Student: Which surface of the target does this nanobody cover?

Tutor: It covers a lysine-rich strand and a neighbouring helix of the Prevent-host-death protein from Cetobacterium. Every gain, loss or lack of change discussed here, like every structure, is a computational estimate rather than a measurement.

Student: The target sequence is: MAINKISMKDYNRFIENILNELEIGKRVNLLTFKRDRKVSIIKISNEKFAVEEDGFKQKKFDDLNRHQVVKLMDKLRDIEFPRSNMLHINRK

The starting nanobody, numbered sequentially along its chain, is: QVQLQESGGGLVQAGGSLTLSCAVSGLTSDMDVIGWFRQAPGKEREFVAAIDTYVDLTYYTDSVKGRFTISRDNAKNTVFLQMNSLKPEDTAVYYCAAGSSRDTRFIRPASSYAYWGQGTQVTVSS

The predicted pose of the binder on its target:
């Protein structure tokens, strides 16, 4: 069963799970309650990811290894989701 | 008005170390990438390292990985390039540059950077 929302207390665990399970060419979108801000993780290859920020800022981060994604998503949590209690999850 | 001022260049023996500084002022909030480039006589300007100051991601050209470290001091609006284990091949004029990148695939080309410092000479003797 696909999870379609998470509590923010589960954010770090969810990111680790996505990095373990996301298939090449697939993406996961994390959206605020109002769906007005979004951060996405895309798996490019076995060892490489991209992240897209579409909220207060619009920026694409390419050619990231797993460790860089974990660090980046931690920073983007504070920037784009500072007062969020939950996030909507959308997979494509 | 954006201003970039490099300092810290000089003459050093092979195996030595230098720290370059880039003092930055006048950046707009969308100018979040500071890069270091170098140019040896008769060669094109080449990418060395960059820092994305928005999220503190760093990038290096392969020939300097493990030897050079880019960092910054938020309080002083200064970006540093720590250069260790210097080789004669590192001899060049080093430039800092500022740009904005909505896509980090474009962090390495010099054409992505709108503002440039005047350069500082680094000379590594054998």
């Amino acid at each position: 069963m696909a999870i379609n929302k998470i509590s923010m207390k589960d954010y770090n665990r969810f990111i680790e799970n996505i990095l373990n399970e996301l298939e090449i060419g697939k993406r996961v979108n994390l959206l605020t309650f109002k769906r007005d801000r979004k951060v996405s993780i895309i798996k490019i290859s076995n060892e490489k990811f991209a992240v897209e920020e579409d909220g207060f800022k619009q920026k694409k981060f390419d050619d990231l290894n797993r460790h860089q994604v974990v660090k980046l998503m931690d920073k983007l949590r504070d920037i784009e989701f500072p007062r969020s209690n939950m996030l909507h999850i959308n997979r494509k | 008005q954006v201003q970039l001022q490099e300092s810290g260049g000089g003459l050093v023996q092979a195996g030595g170390s230098l720290t370059l500084s880039c003092a930055v002022s006048g950046l707009t909030s969308d100018m979040d990438v500071i890069g270091w480039f170098r140019q040896a006589p008769g060669k094109e300007r080449e990418f060395v390292a960059a820092i994305d100051t928005y999220v503190d991601l760093t990038y290096y050209t392969d020939s300097v990985k493990g030897r050079f470290t880019i960092s910054r001091d938020n309080a002083k609006n200064t970006v540093f390039l720590q250069m260790n284990s210097l080789k004669p091949e590192d001899t060049a004029v080093y430039y800092c540059a500022a740009g904005s990148s909505r896509d980090t695939r474009f962090i390495r080309p010099a054409s992505s950077y709108a503002y440039w410092g005047q350069g500082t000479q680094v000379t590594v003797s054998s």

The first variant has D32G, D52N and D103E. Binder Asp32 in CDR1 and Asp52 in CDR2 form salt bridges with target Lys59, while Asp103 in CDR3 rests against target Lys60. What happens?

Tutor: The set is predicted to be strongly deleterious, and no reliable pose emerges. Removing both negative partners of Lys59 is a plausible cause, though no mutation is isolated.

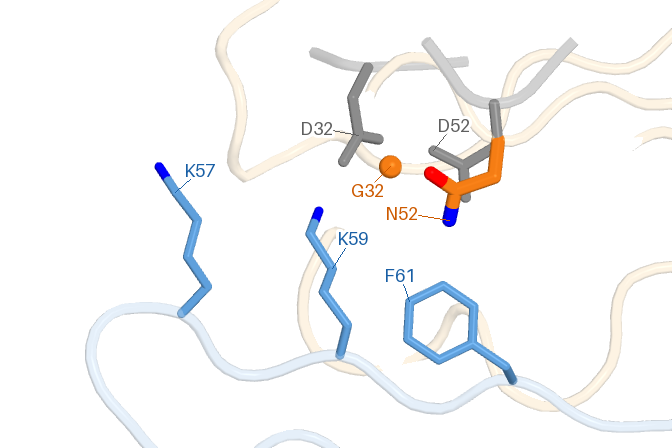
D52N and D32G near target Lys57, Lys59 and Phe61, with old side chains gray, new ones orange and target residues blue. Here and below, any dashes link polar atoms that lie close in one sampled model; the text follows the consensus of the predictions, so the two can differ.

Student: What about D32E with V55L? Binder Asp32 pairs with target Lys59, and Val55 in CDR2 sits against target Phe61, Leu72 and Lys75.

Tutor: This variant is predicted to bind more weakly. Glu32 reaches target Lys57 as well as Lys59, and Leu55 keeps valine's partners, but binder Asp56 loses its salt bridge to target Lys75. The bulkier leucine may displace its neighbour.

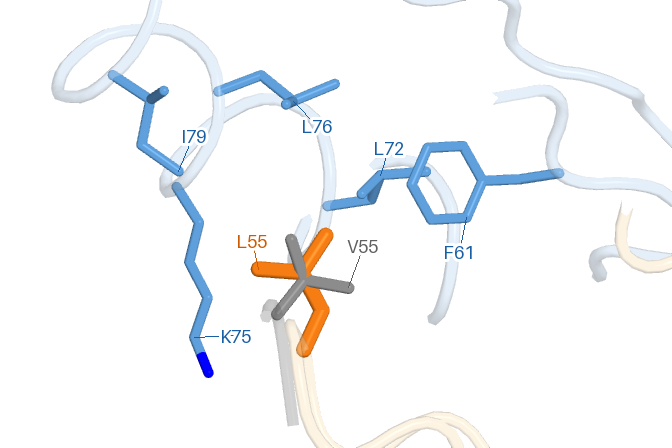
V55L beside target Phe61, Leu72 and Lys75.

Student: And L57M with S101A? Binder Leu57 touches target Phe61, and binder Ser101 makes a backbone hydrogen bond to target Lys59.

Tutor: The pair is predicted to be beneficial and becomes the baseline, the design that subsequent variants build on and are compared with. Met57 lies against target Leu64, Gln68 and Leu72, so its flexible chain may fit the helix better. Ala101 keeps the backbone bond, which needs no hydroxyl. Either mutation could contribute.

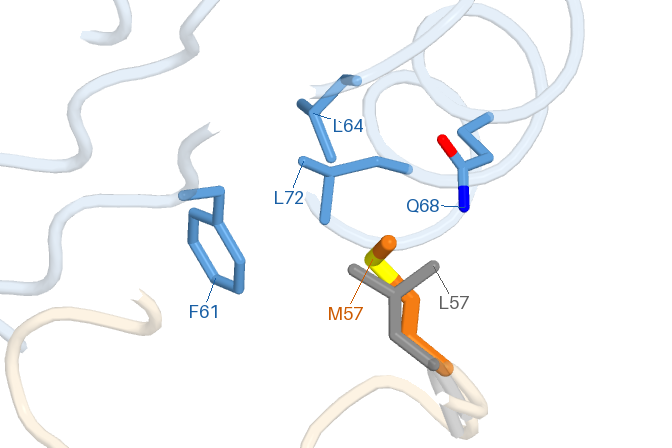
L57M among target Phe61, Leu64, Gln68 and Leu72.

Student: How do S29Y and D103W fare? Binder Ser29 has no lasting contact, and Asp103 leans on target Lys60.

Tutor: They are predicted to be neutral, so the baseline stays. Tyr29 makes a backbone hydrogen bond to target Lys57. Trp103 covers target Lys60 and Asp62, hydrogen bonding to the latter. Target Phe61 trades binder Tyr54 for Met57, and binder Arg105 leaves Asp62, so gains and losses may cancel.

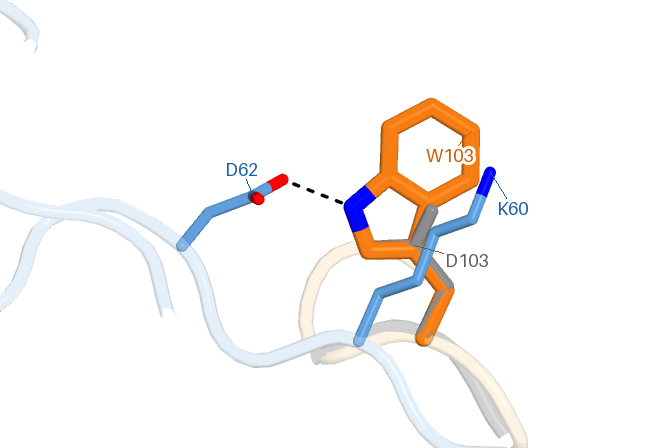
D103W next to target Lys60 and Asp62.

Student: Consider S29N, D52N and R105K. In the binder, Ser29 is free, Asp52 pairs with target Lys59, and Arg105 lies against target Asp62.

Tutor: Weaker binding is predicted. Asn29 stays free, Asn52 only grazes target Phe61, and Lys105 hardly reaches Asp62. An amide resembles aspartate in shape but has no charge, so the lost salt bridge probably contributes.

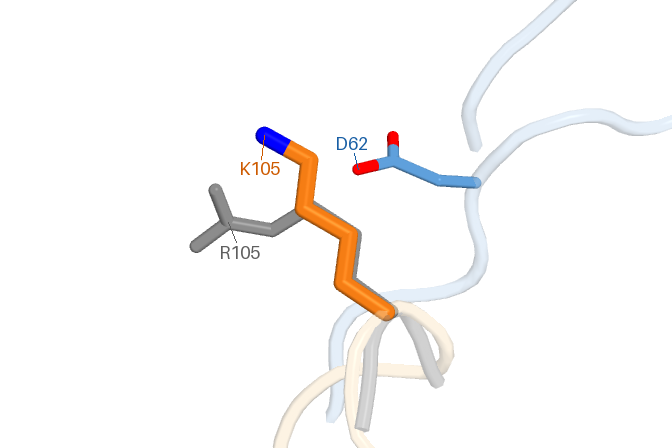
R105K beside target Asp62.

Student: What of R102W, D103G and R105K in CDR3? Arg102 bonds backbone to backbone with target Lys60, Asp103 touches that lysine, and Arg105 touches target Asp62.

Tutor: Together they are predicted to be highly deleterious. All three new residues merely brush the target, binder Ala101 and Thr104 lose backbone bonds to the strand, and binder Tyr54 leaves target Phe61. A bulky tryptophan beside a flexible glycine may unsettle the loop.

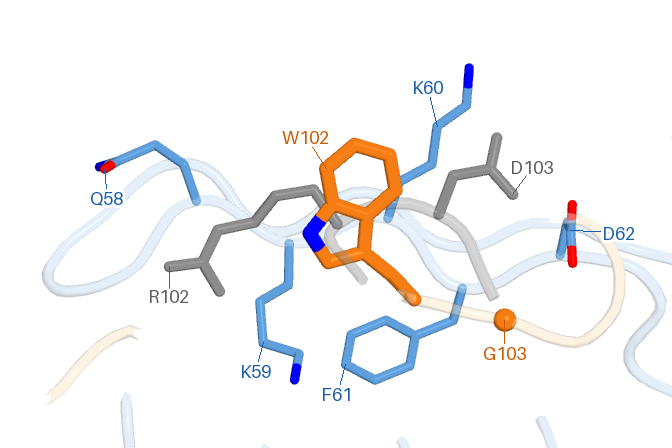
R102W and D103G along target Gln58 to Asp62, with the old binder laid onto the new pose.

Student: Take Y54E with R102E. Binder Tyr54 hydrogen bonds to target Glu53 and also contacts target Lys57, Lys59, Phe61 and Ile79. Arg102 has its backbone bond to target Lys60.

Tutor: This variant is predicted to bind far more weakly. Glu54 gains a salt bridge to Lys57 and still touches Ile79, but Glu102 disengages, and binder Ala101 and Arg105 lose contacts too. Extra negative charge apparently cannot compensate for loosening CDR3, even among lysines.

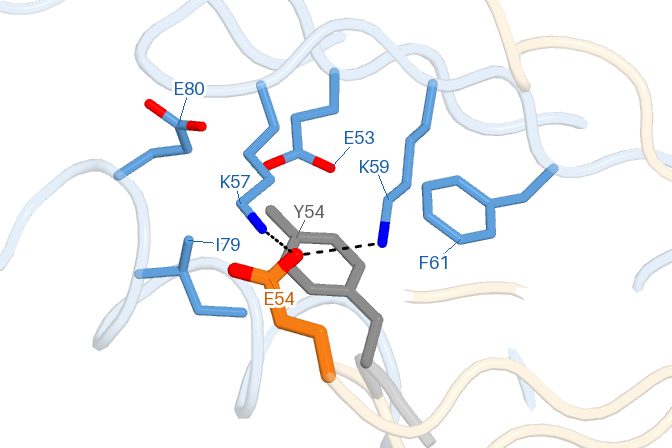
Y54E near target Glu53, Lys57, Lys59 and Ile79.

Student: And D32P, Y54E and D56A? Binder Asp32 and Asp56 pair with target Lys59 and Lys75 respectively, while Tyr54 spans the target's strand and helix.

Tutor: The prediction is strongly deleterious, with no trustworthy pose to inspect. Two salt-bridging groups are removed, and proline may also distort CDR1.

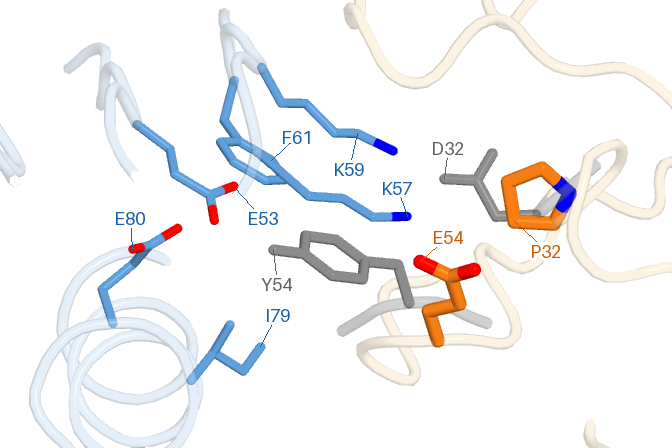
Y54E and D32P near target Lys57, Lys59 and Ile79, with the variant laid onto the earlier design's pose.

Student: How about Y54N with D103G? The binder's tyrosine has those same contacts, and Asp103 rests on target Lys60.

Tutor: Much weaker binding is predicted, and the pose is too uncertain to explain it. Asparagine may suit the partly hydrophobic site poorly, or glycine may make CDR3 too mobile.

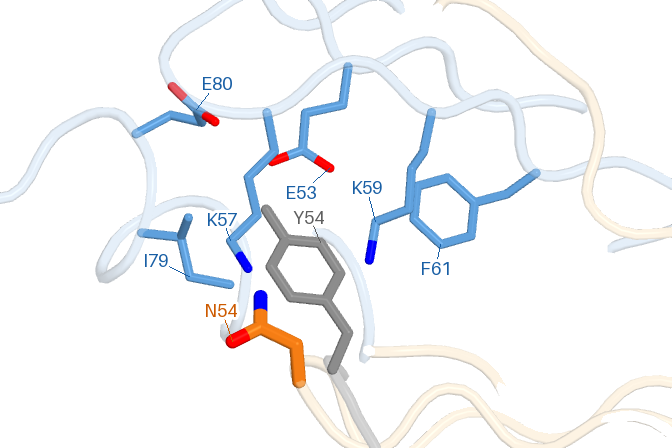
Y54N near target Glu53, Lys59, Phe61 and Ile79.

Student: What do Y54A, R102Y and T104N do? Binder Tyr54 spans strand and helix, and Arg102 and Thr104 bond to the backbone of target Lys60. Thr104 also touches target Phe61 and bonds to the backbone of target Asp62.

Tutor: This variant is predicted to bind more tightly, and all three mutations join the baseline. Ala54 only skims target Lys59 and Ile79, while Tyr102 and Asn104 preserve their predecessors' contacts. Binder Ser29 gains a backbone bond to target Lys57, though binder Met57, Ala101 and Arg105 give up contacts. These changes do not readily explain the gain, but Tyr54 appears dispensable in this combination.

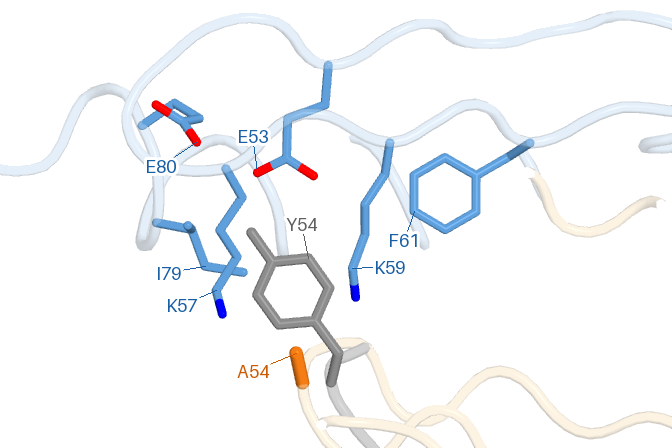
Y54A near target Glu53, Lys57, Lys59 and Ile79.

Student: Now S29Y, Y102R and N104S. Binder Ser29 bonds to target Lys57, Tyr102 to target Lys60, and Asn104 engages target Lys60, Phe61 and Asp62.

Tutor: A large loss of affinity is predicted. Tyr29 rests on Lys57, but Arg102 and Ser104 have no stable contact, and binder Phe106 replaces Asp103 against Lys60. CDR3 seems to slip out of position.

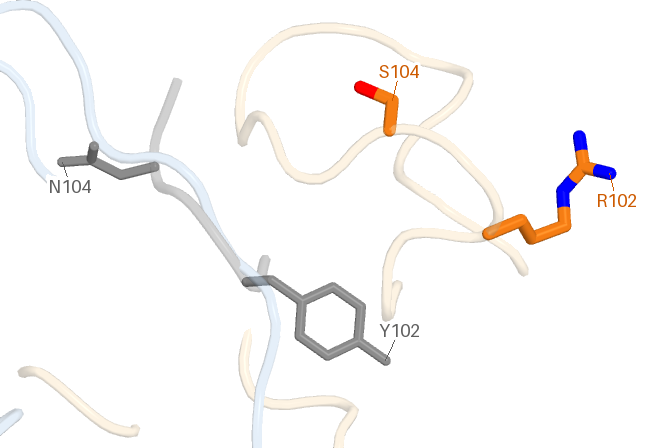
N104S and Y102R, with the old binder laid onto the new pose and no target residue close enough to draw.

Student: What about just Y102R and N104S, where both old residues bond to the backbone of target Lys60?

Tutor: That too is predicted to be strongly deleterious, so the loss does not require S29Y. Both new residues disengage, and binder Arg105 and Phe106 take over at Lys60, suggesting a shifted register. Arginine holds position 102 in earlier baselines, which casts suspicion on serine or the combination.

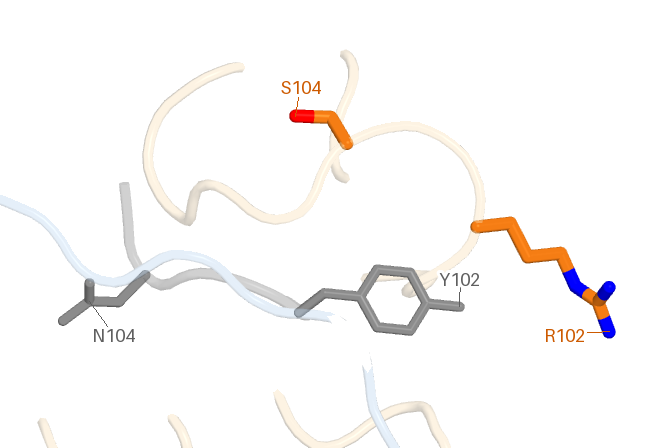
N104S and Y102R, with the old binder overlaid on the new pose and no target residue within drawing distance.

Student: And D103W with N104S? Binder Asp103 touches target Lys60, while Asn104 has its hydrogen bonds and its contact with target Phe61.

Tutor: The variant is predicted to bind much more weakly. Trp103 engages target Lys60 and Asp62, and Ser104 keeps the hydrogen bonds but loses Phe61. Since D103W appears in an earlier neutral variant, the smaller serine is the likelier cause.

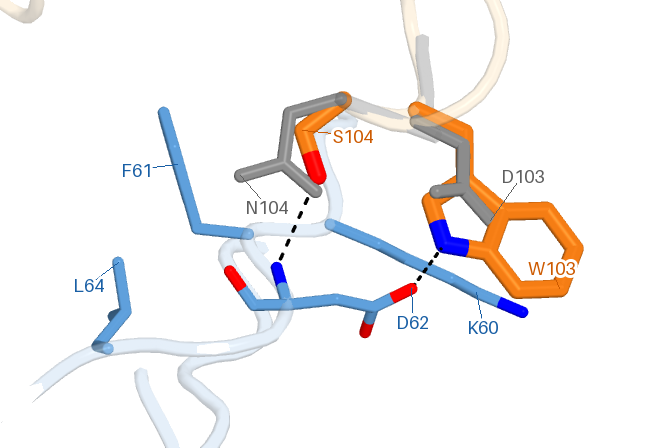
N104S and D103W beside target Lys60, Phe61 and Asp62.

Student: How does A54Y with N104S fare? Binder Ala54 skims target Lys59 and Ile79, and Asn104 lies against target Phe61.

Tutor: It is predicted to be deleterious. Tyr54 regains target Glu53, Lys57, Lys59 and Ile79, and binder Met57 and Ala101 recover contacts, yet Ser104 misses Phe61. That loss may outweigh the additions.

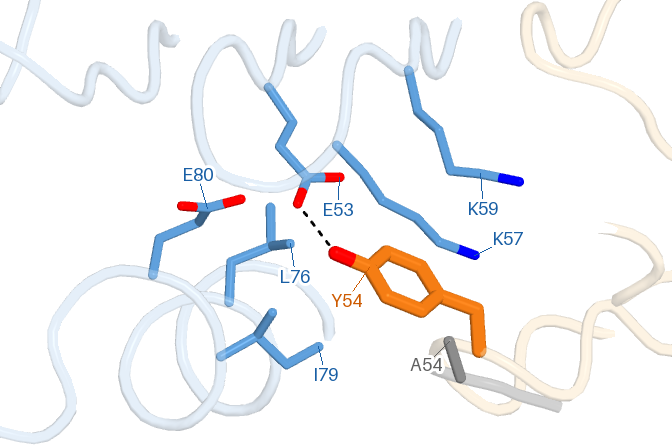
A54Y among target Glu53, Lys57, Lys59 and Ile79.

Student: What of M31D with N104S? Binder Met31 has no regular partner, while Asn104 engages target Lys60 through Asp62.

Tutor: Far weaker binding is predicted. Asp31 finds no partner either, and Ser104 again lacks target Phe61. Binder Arg105 gains a salt bridge with Asp62, but binder Asp103 also approaches that acid, so repulsion may compound the lost packing.

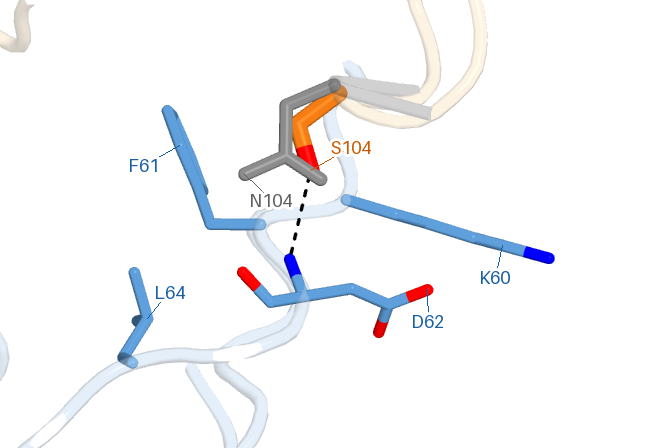
N104S near target Lys60, Phe61, Asp62 and Leu64.

Student: And A54Y, D103W and N104S together? In the binder, Ala54 grazes target Lys59 and Ile79, Asp103 touches target Lys60, and Asn104 rests on target Phe61.

Tutor: The combination is predicted to be deleterious, though less so than D103W and N104S without A54Y, so tyrosine seems to help here. Both aromatic residues make their familiar contacts. Ser104 adds a hydrogen bond to target Asp62, which apparently cannot replace the packing on Phe61.

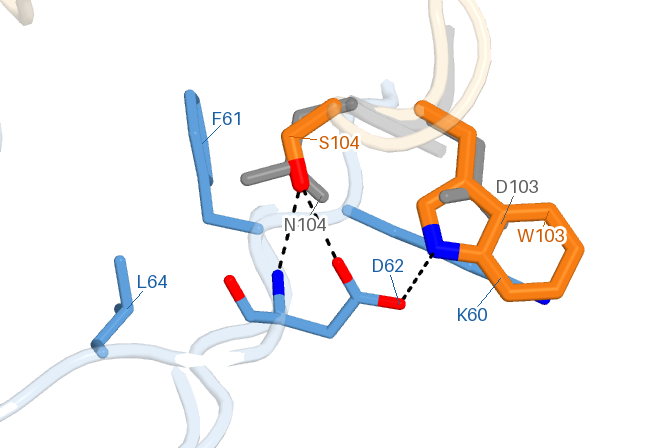
N104S and D103W near target Lys60, Phe61, Asp62 and Leu64.

Student: Which design comes out best overall?

Tutor: The one carrying Y54A, L57M, S101A, R102Y and T104N. It is predicted to bind more tightly than the start, with moderate confidence in its interface. Its sequence is: QVQLQESGGGLVQAGGSLTLSCAVSGLTSDMDVIGWFRQAPGKEREFVAAIDTAVDMTYYTDSVKGRFTISRDNAKNTVFLQMNSLKPEDTAVYYCAAGSAYDNRFIRPASSYAYWGQGTQVTVSS

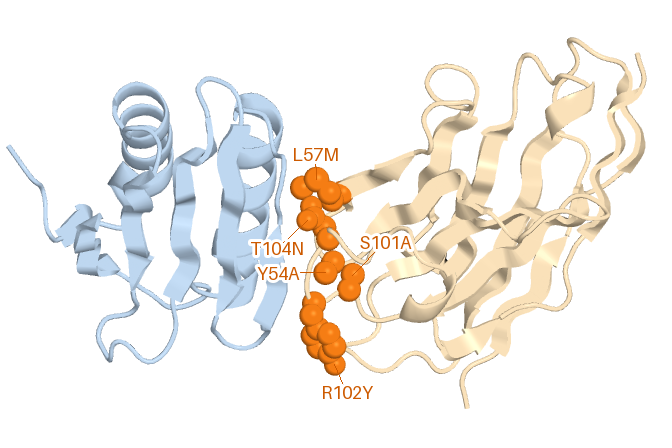
The whole final complex, with the target pale blue, the binder pale orange and side chains that differ from the start as orange spheres.

Student: So what does this target want from a binder?

Tutor: The predictions favor aspartates at binder positions 32, 52 and 56, facing target Lys57, Lys59 and Lys75. They favor a compact valine at 55 against target Phe61 and Leu72, with methionine at 57 also reaching Leu72. In CDR3, they favor backbone bonds from 102 and 104 to target Lys60, with tyrosine or arginine at 102 and asparagine or threonine at 104 to touch Phe61. Position 54 accommodates alanine or tyrosine, depending on context.

They disfavor removing the acids around Lys59, and variants with glutamate or asparagine at 54, glycine at 103 or serine at 104. Each of these appears only alongside other mutations, so individual blame remains an inference.